# Shaping a minibinder against DinB

How can one small protein complement a surface that mixes histidine-rich helices with loops bearing both oily and polar groups? This is the problem posed by damage-inducible protein DinB from a Gammaproteobacteria bacterium. All structures here are modelled, and each effect on binding is a computed judgement of the interface, not a measurement.

Target sequence: MTKQFEMLAQYNSWMNERLFNICDSLGDDVRNKDMGAFFGSIHRTLDHILYGDKAWLERLKDQAYTPRNINTVLFENWDDLKKERFIVDNEIDVWVKSLDENTLNQIHTYTSNVDGQQRSVPYWSLVHHLFHHQTHHRGQLTTLLSQLGIDFGTTDIPFMPWLSEYKT

Starting 88-residue binder: SPLSKLELISLIQDLMAKLRQAKTPEERIKLMNQIAALLGELGGKESRERLEKVIEKYKKSGSDESLNEVASNVAEQLAKYPEYWPFI

Co-folded model of the target and the binder:
């Protein structure tokens, strides 16, 4: 079970490195343009993905989770957002490597910030959900890049360099 | 109101925080009605009416159970938006 999550953490880092390099080259005016997405812009979409990762990591690590308003931007400055994205990518990689089958099969309980109700689910389902949330919003991001005519390369998991190294 | 889905959800989130801190039934009902109106703008008349039915239960009982039922109704309606998932 742990090998699947290691792959998803590697995919996260692979995609973020490539997509942030592309977005870095766009400049603030293009990144902050309201393109009609749910969060408006590329910058705010990337900021939200980072927020989601930090929020779920805090829950999954039993750290203090401080809910913010959905309209709050975590990082207004692009270089700060970029720096924190790569710090969190390393945090995700280290955390996933620390997981074992016993931890993954435990029931994890957290409190909903909306209604104060406790939710109890298998730990592995929330680990999946962290990556599921990323994938959903990464789809929104790549749609915005496509509308700008930008070639962002493949997002296909089998094209990950690390997977080609697992040949028998 | 020409508010975006993001702005509507942001306002509902702030009102829910105020609802959790409210100490009187009168204040709670006022906040609940504001949330119901915003749900109507977000998800249409049916969304507003779903919460209003639960608000009427709270008006009759004033119980913690019915207050929690109002909050759970709002959470269920907002969960259809993946952008809100990290905040649940």
């Amino acid at each position: 079970m742990t090998k699947q999550f290691e792959m998803l953490a590697q995919y996260n880092s692979w995609m973020n490195e490539r997509l942030f390099n592309i977005c870095d080259s766009l400049g603030d005016d293009v990144r902050n343009k309201d393109m009609g997405a749910f969060f408006g812009s590329i910058h705010r979409t990337l900021d939200h993905i980072l927020y989601g990762d930090k929020a779920w990591l805090e829950r999954l690590k039993d750290q203090a989770y401080t809910p913010r308003n959905i309209n709050t931007v975590l990082f207004e400055n692009w270089d700060d957002l970029k720096k924190e994205r790569f710090i969190v990518d390393n945090e995700i990689d280290v955390w996933v490597k620390s997981l074992d089958e016993n931890t993954l099969n435990q029931i994890h309980t957290y409190t909903s910030n909306v209604d104060g109700q406790q939710r109890s689910v298998p730990y592995w389902s929330l680990v999946h959900h962290l990556f599921h949330h990323q994938t959903h919003h990464r789809g929104q991001l790549t749609t915005l890049l496509s509308q700008l005519g930008i070639d962002f390369g493949t997002t296909d998991i089998p094209f990950m360099p690390w997977l080609s190294e697992y040949k028998t | 109101s020409p508010l975006s889905k993001l702005e509507l959800i942001s306002l509902i989130q702030d009102l829910m925080a105020k609802l959790r801190q409210a100490k009187t039934p009168e204040e709670r009902i006022k906040l609940m009605n504001q949330i119901a109106a915003l749900l109507g703008e977000l998800g249409g008349k049916e969304s507003r009416e779903r919460l209003e039915k639960v608000i009427e239960k709270y008006k009759k009982s004033g119980s913690d159970e019915s207050l929690n039922e109002v909050a759970s109704n709002v959470a269920e309606q907002l969960a259809k938006y993946p952008e809100y998932w990290p905040f649940i």

Each round makes substitutions in the best design so far and is compared with it. Residues belong to the binder unless assigned to the target.

## The helical face and the C-terminal segment

Q: What comes of methionine in place of Ile9 and leucine in place of Ala71?

A: Predicted binding is about the same, so the starting design stays. Position 9 still rests against target Phe38 and Ile70, and position 71 against target Asp115. Neither new side chain finds another partner.

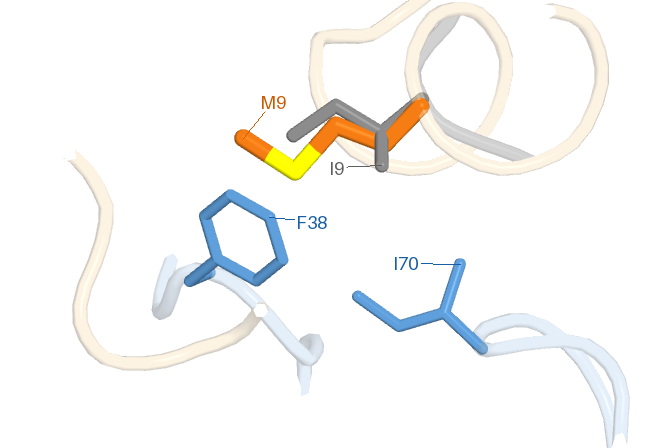
Methionine (orange) in place of Ile9 (gray), with target Phe38 and Ile70 (blue). These views use one predicted model apiece and draw its polar contacts as dashes; the description keeps to bonds found in a majority of the models.

Q: How does the binder fare with asparagine in place of Asp14, methionine in place of both Ser72 and Phe87, and lysine in place of Glu83?

A: It is predicted to bind far worse. Asp14, Ser72 and Glu83 normally hydrogen-bond to target Asn69, Asp115 and Gln140, respectively, while Phe87 lies against target Tyr51, Arg68 and Ile70. The variant cannot be placed reliably, so its contacts are unknown and no single substitution can be blamed.

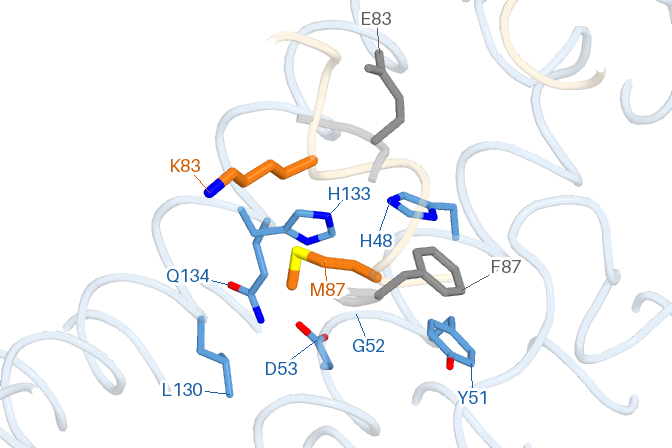
Methionine in place of Phe87 and lysine in place of Glu83, overlaid on the earlier pose near target His48, Tyr51 and His133.

Q: What about glutamine in place of Lys80 and methionine in place of Tyr84?

A: The pair is predicted to improve binding and is carried forward. Position 80 has no lasting target contact either way. Met84 keeps tyrosine's contact with target Ile70 but leaves target Val114. A backbone hydrogen bond with target Asn113 passes from Ile88 to Phe87, and Ser72 loses its bond to target Asp115. Flexible methionine may let the chain's end settle differently, though its effect is not isolated.

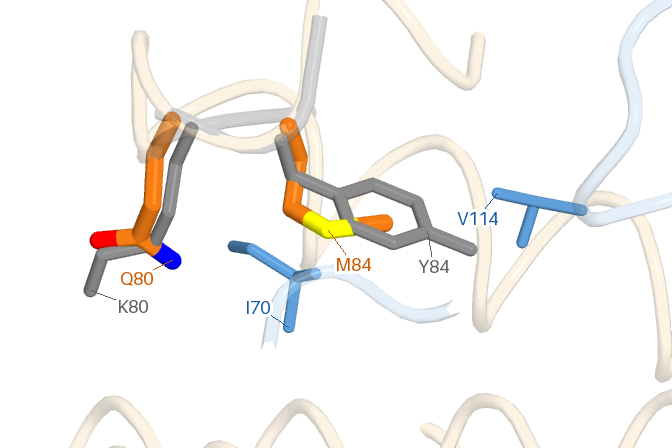
Methionine in place of Tyr84 and glutamine in place of Lys80, with target Ile70 and Val114.

Q: What follows from glutamate in place of Ser72 and arginine in place of Glu83?

A: These substitutions are predicted to impair binding severely. Ser72 only grazes the target, whereas Glu83 fits against target Phe38, Phe39 and His137 and bonds to target Gln140. Charge reversal at 83 is a plausible cause, but the variant has no dependable pose to inspect.

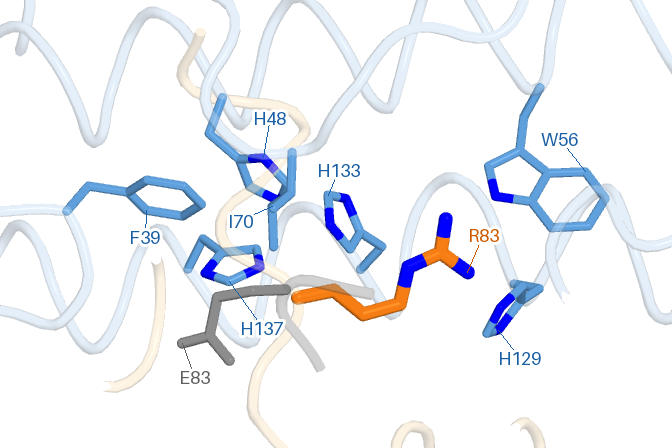
Arginine in place of Glu83, overlaid on the earlier pose near target Phe39, His133 and His137.

## The scaffold and the contacts with target loops

Q: What happens with glycine in place of Ala37, alanine in place of Glu56, and threonine in place of both Ser63 and Ser66?

A: Binding is predicted to stay much the same, and none is kept. These positions make no consistent target contact before or after.

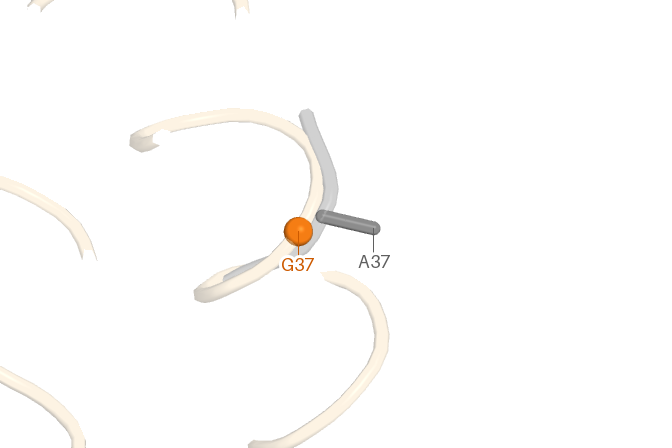
Glycine in place of Ala37, with no target residue near enough to draw.

Q: What is the effect of tyrosine in place of Lys5 and valine in place of Phe87?

A: The variant is predicted to bind worse. Position 5 touches target Phe38 either way. Val87 retains target Tyr51 and adds contacts with target Arg59 and Val114, but no longer reaches the target loop from Arg68 to Ile70. Valine may be too short to span what the ring covers.

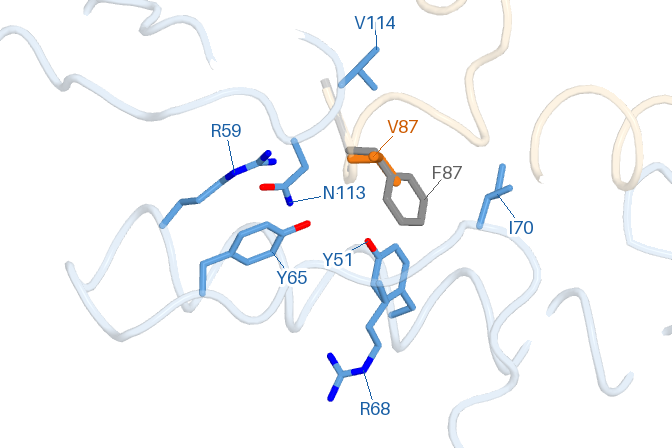
Valine in place of Phe87, with target Tyr51, Arg59, Arg68, Ile70 and Val114.

Q: How about methionine in place of Gly43, alanine in place of Glu49, leucine in place of Ala71 and arginine in place of Ser72?

A: This design is predicted to bind better and becomes the best design so far. On helix 4, Arg72 hydrogen-bonds to target Gln117, which serine only brushes, and Leu71 stays against target Asp115. Arg20 trades a bond to the backbone of target Val114 for contact with target Asp115. Positions 43 and 49 have no stable target partners. Arginine's reach is an attractive explanation, but the four substitutions share the result.

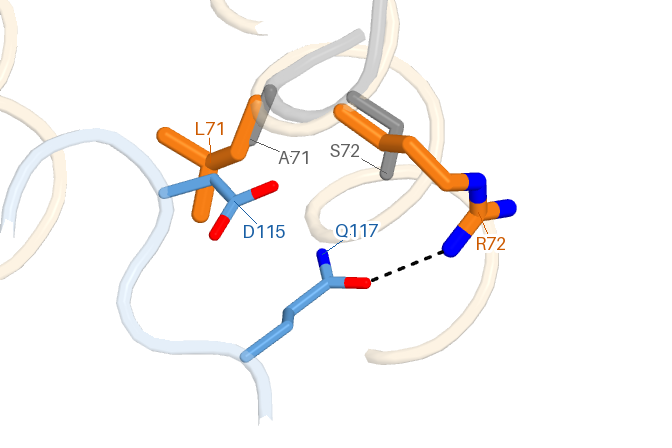
Arginine in place of Ser72 and leucine in place of Ala71, with target Asp115 and Gln117.

Q: What do tryptophan in place of Glu83 and glutamine in place of Phe87 do?

A: Together they are predicted to impair binding greatly. Trp83 keeps only target Phe38, losing target Phe39, His137 and Gln140. Gln87 bonds to target Asn113 but gives up target Tyr51, Arg68 and Asn69. A bulky ring may fit glutamate's partly polar site poorly, and an amide offers less nonpolar surface than phenylalanine.

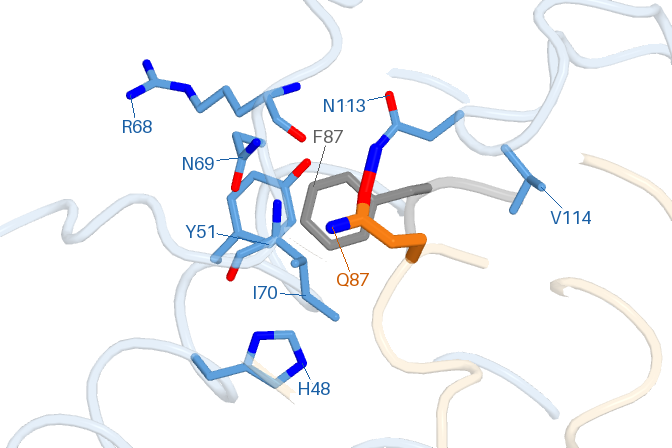
Glutamine in place of Phe87, with target Tyr51, Ile70 and Asn113.

Q: What results from lysine in place of Glu41 and alanine in place of Lys53?

A: Predicted binding is essentially unchanged, and neither is retained. The charges change on helices 2 and 3, at positions that do not steadily engage the target.

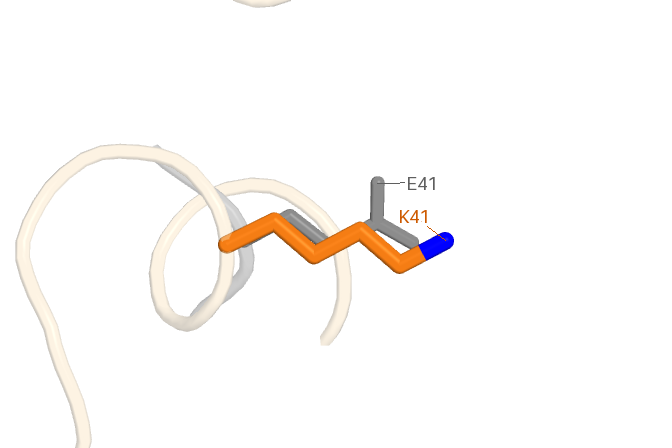
Lysine in place of Glu41, with no target residue near enough to draw.

Q: How does the design respond to leucine in place of Met16, aspartate in place of Asn68, lysine in place of Glu83 and tyrosine in place of Phe87?

A: Far worse binding is predicted. All four original residues meet the target, including Met16 at target Val114 and the Asn68 backbone at target Gln117. No trustworthy pose emerges to show the new contacts. A positive charge at 83 is again a suspect, though never tested alone.

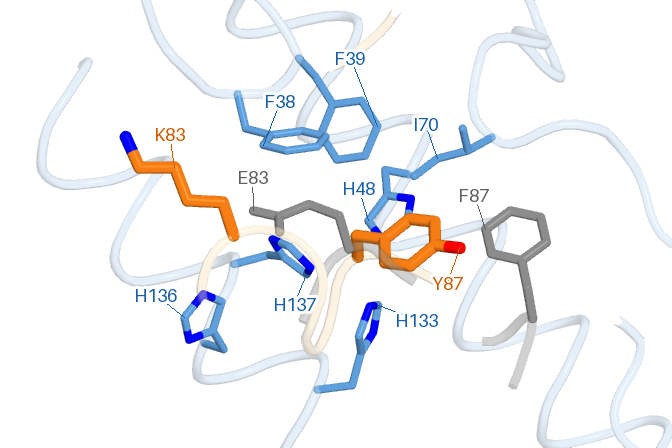
Tyrosine in place of Phe87 and lysine in place of Glu83, overlaid on the earlier pose near target Phe38, Phe39 and His137.

## The periphery and the histidine-rich patch

Q: What changes with valine in place of Ala17 and phenylalanine in place of Tyr81?

A: The design is predicted to bind about equally well, and the pair is set aside. Position 17 has no regular target partner, and either ring at 81 merely skims target Phe38, suggesting that the hydroxyl matters little.

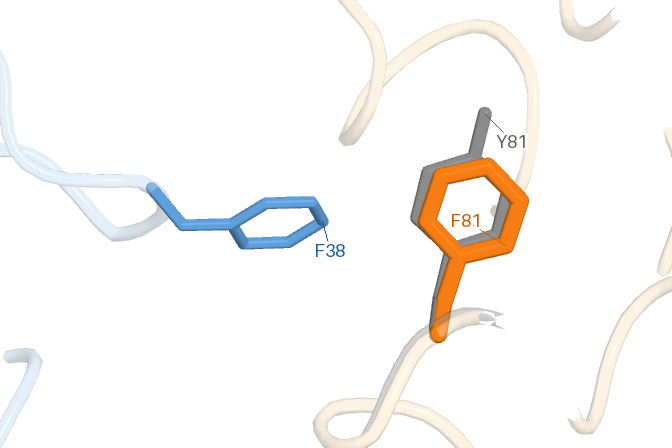
Phenylalanine in place of Tyr81, with target Phe38.

Q: What comes of glutamate in place of Pro86 and phenylalanine in place of Ile88?

A: The result is predicted to bind much worse. Pro86 nestles against target His48, Tyr51, Gly52 and His133. Glu86 hydrogen-bonds to both histidines, while the backbone bond at 88 moves from target Ser112 to target Tyr110. Asn68 and Arg72 lose their bonds to target Gln117. Burying a charge may cost more than the new bonds repay, though the larger Phe88 could also contribute.

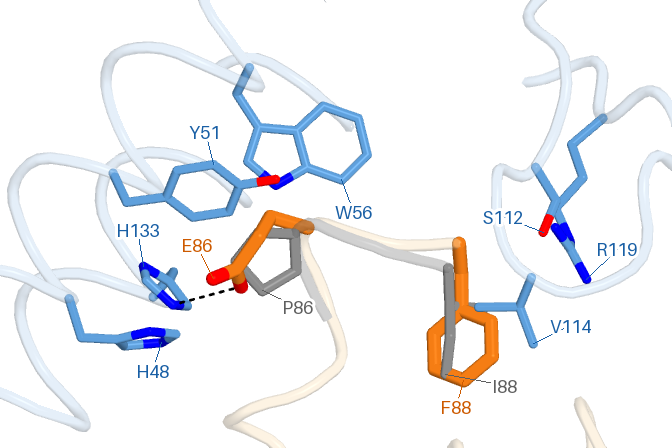
Glutamate in place of Pro86 and phenylalanine in place of Ile88, with target His48, Ser112, Val114 and His133.

Q: What about glycine in place of Ser1 and threonine in place of Ser66?

A: Predicted binding holds level, so both serines stay. Neither position has a persistent target contact in either design.

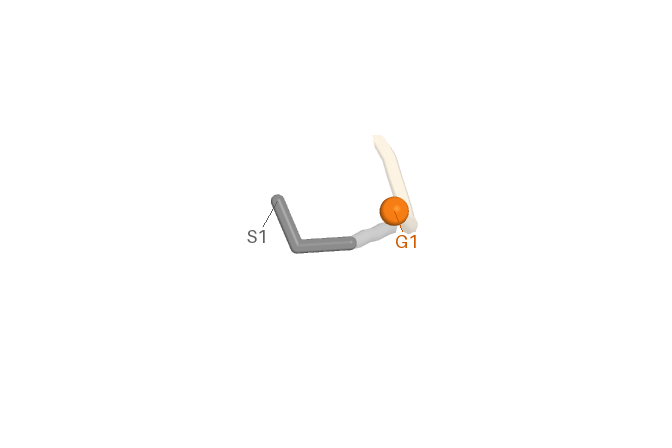
Glycine in place of Ser1, with no target residue near enough to draw.

Q: What happens with histidine in place of Arg72 and threonine in place of Pro86?

A: They are predicted to impair binding. His72 still touches target Gln117 but bonds to target Asp115 instead. Thr86 bonds to target His133 and loses target His48. A polar group again seems a poor exchange for proline's compact, rigid ring, although losing arginine may matter too.

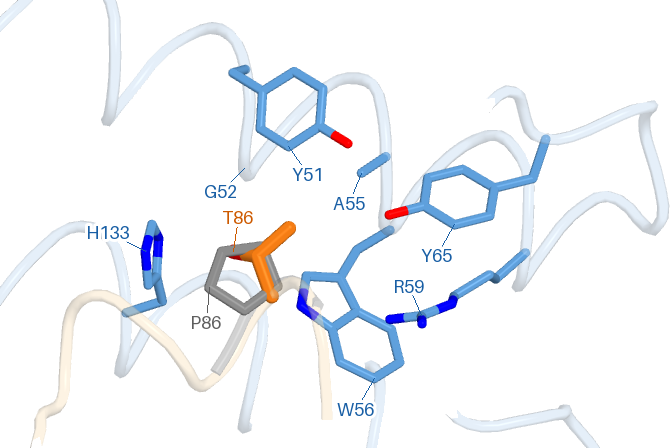
Threonine in place of Pro86, with target Tyr51, Gly52, Arg59 and His133.

Q: How does the binder fare with leucine in place of Met16 and tyrosine in place of Glu83?

A: It is predicted to bind far worse. The binder shifts on the target, Leu16 loses target Val114, and Tyr83 retains only target Phe38. The parallel with tryptophan suggests that an aromatic ring cannot do glutamate's job here.

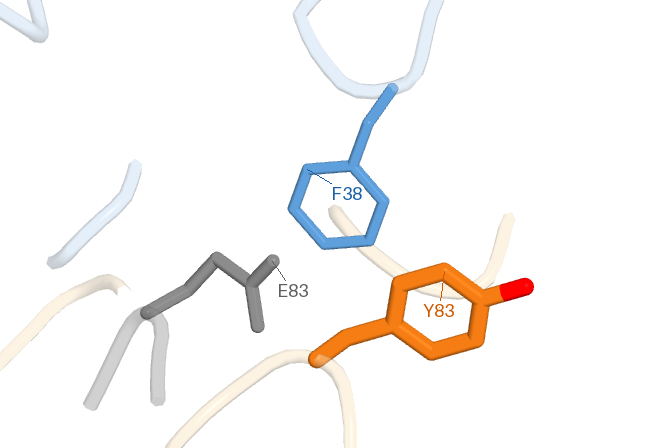
Tyrosine in place of Glu83 beside target Phe38, with the earlier binder overlaid on the new pose.

## The whole interface

The best design overall carries Met43, Ala49, Leu71, Arg72, Gln80 and Met84. Its interface is confidently modelled, and it is predicted to bind better than the starting design.

Final sequence: SPLSKLELISLIQDLMAKLRQAKTPEERIKLMNQIAALLGELMGKESRARLEKVIEKYKKSGSDESLNEVLRNVAEQLAQYPEMWPFI

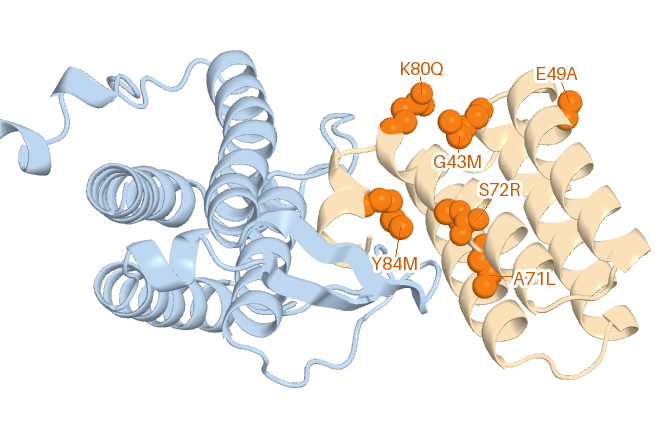
The final complex, with the target pale blue, the binder pale orange and the substituted side chains as orange spheres.

The predictions favor a binder anchored by helix 5: glutamate at 83 beside target His137 and Gln140, compact proline at 86 against target His48 and His133, and phenylalanine at 87 spanning target Tyr51 and Ile70. They also favor flexible, nonpolar methionine at 84 and a long hydrogen-bond donor, arginine, at 72. Helix 1 supports these with nonpolar Leu6 and Ile9 against target Phe38 and Ile70, and polar Ser10, Gln13 and Asp14 around target Asn69.

Since substitutions always come in groups, each preference is an inference. The predictions argue against positive or aromatic side chains at 83, polar ones at 86, and replacing Phe87, while rounds confined to positions outside the interface bring no predicted gain.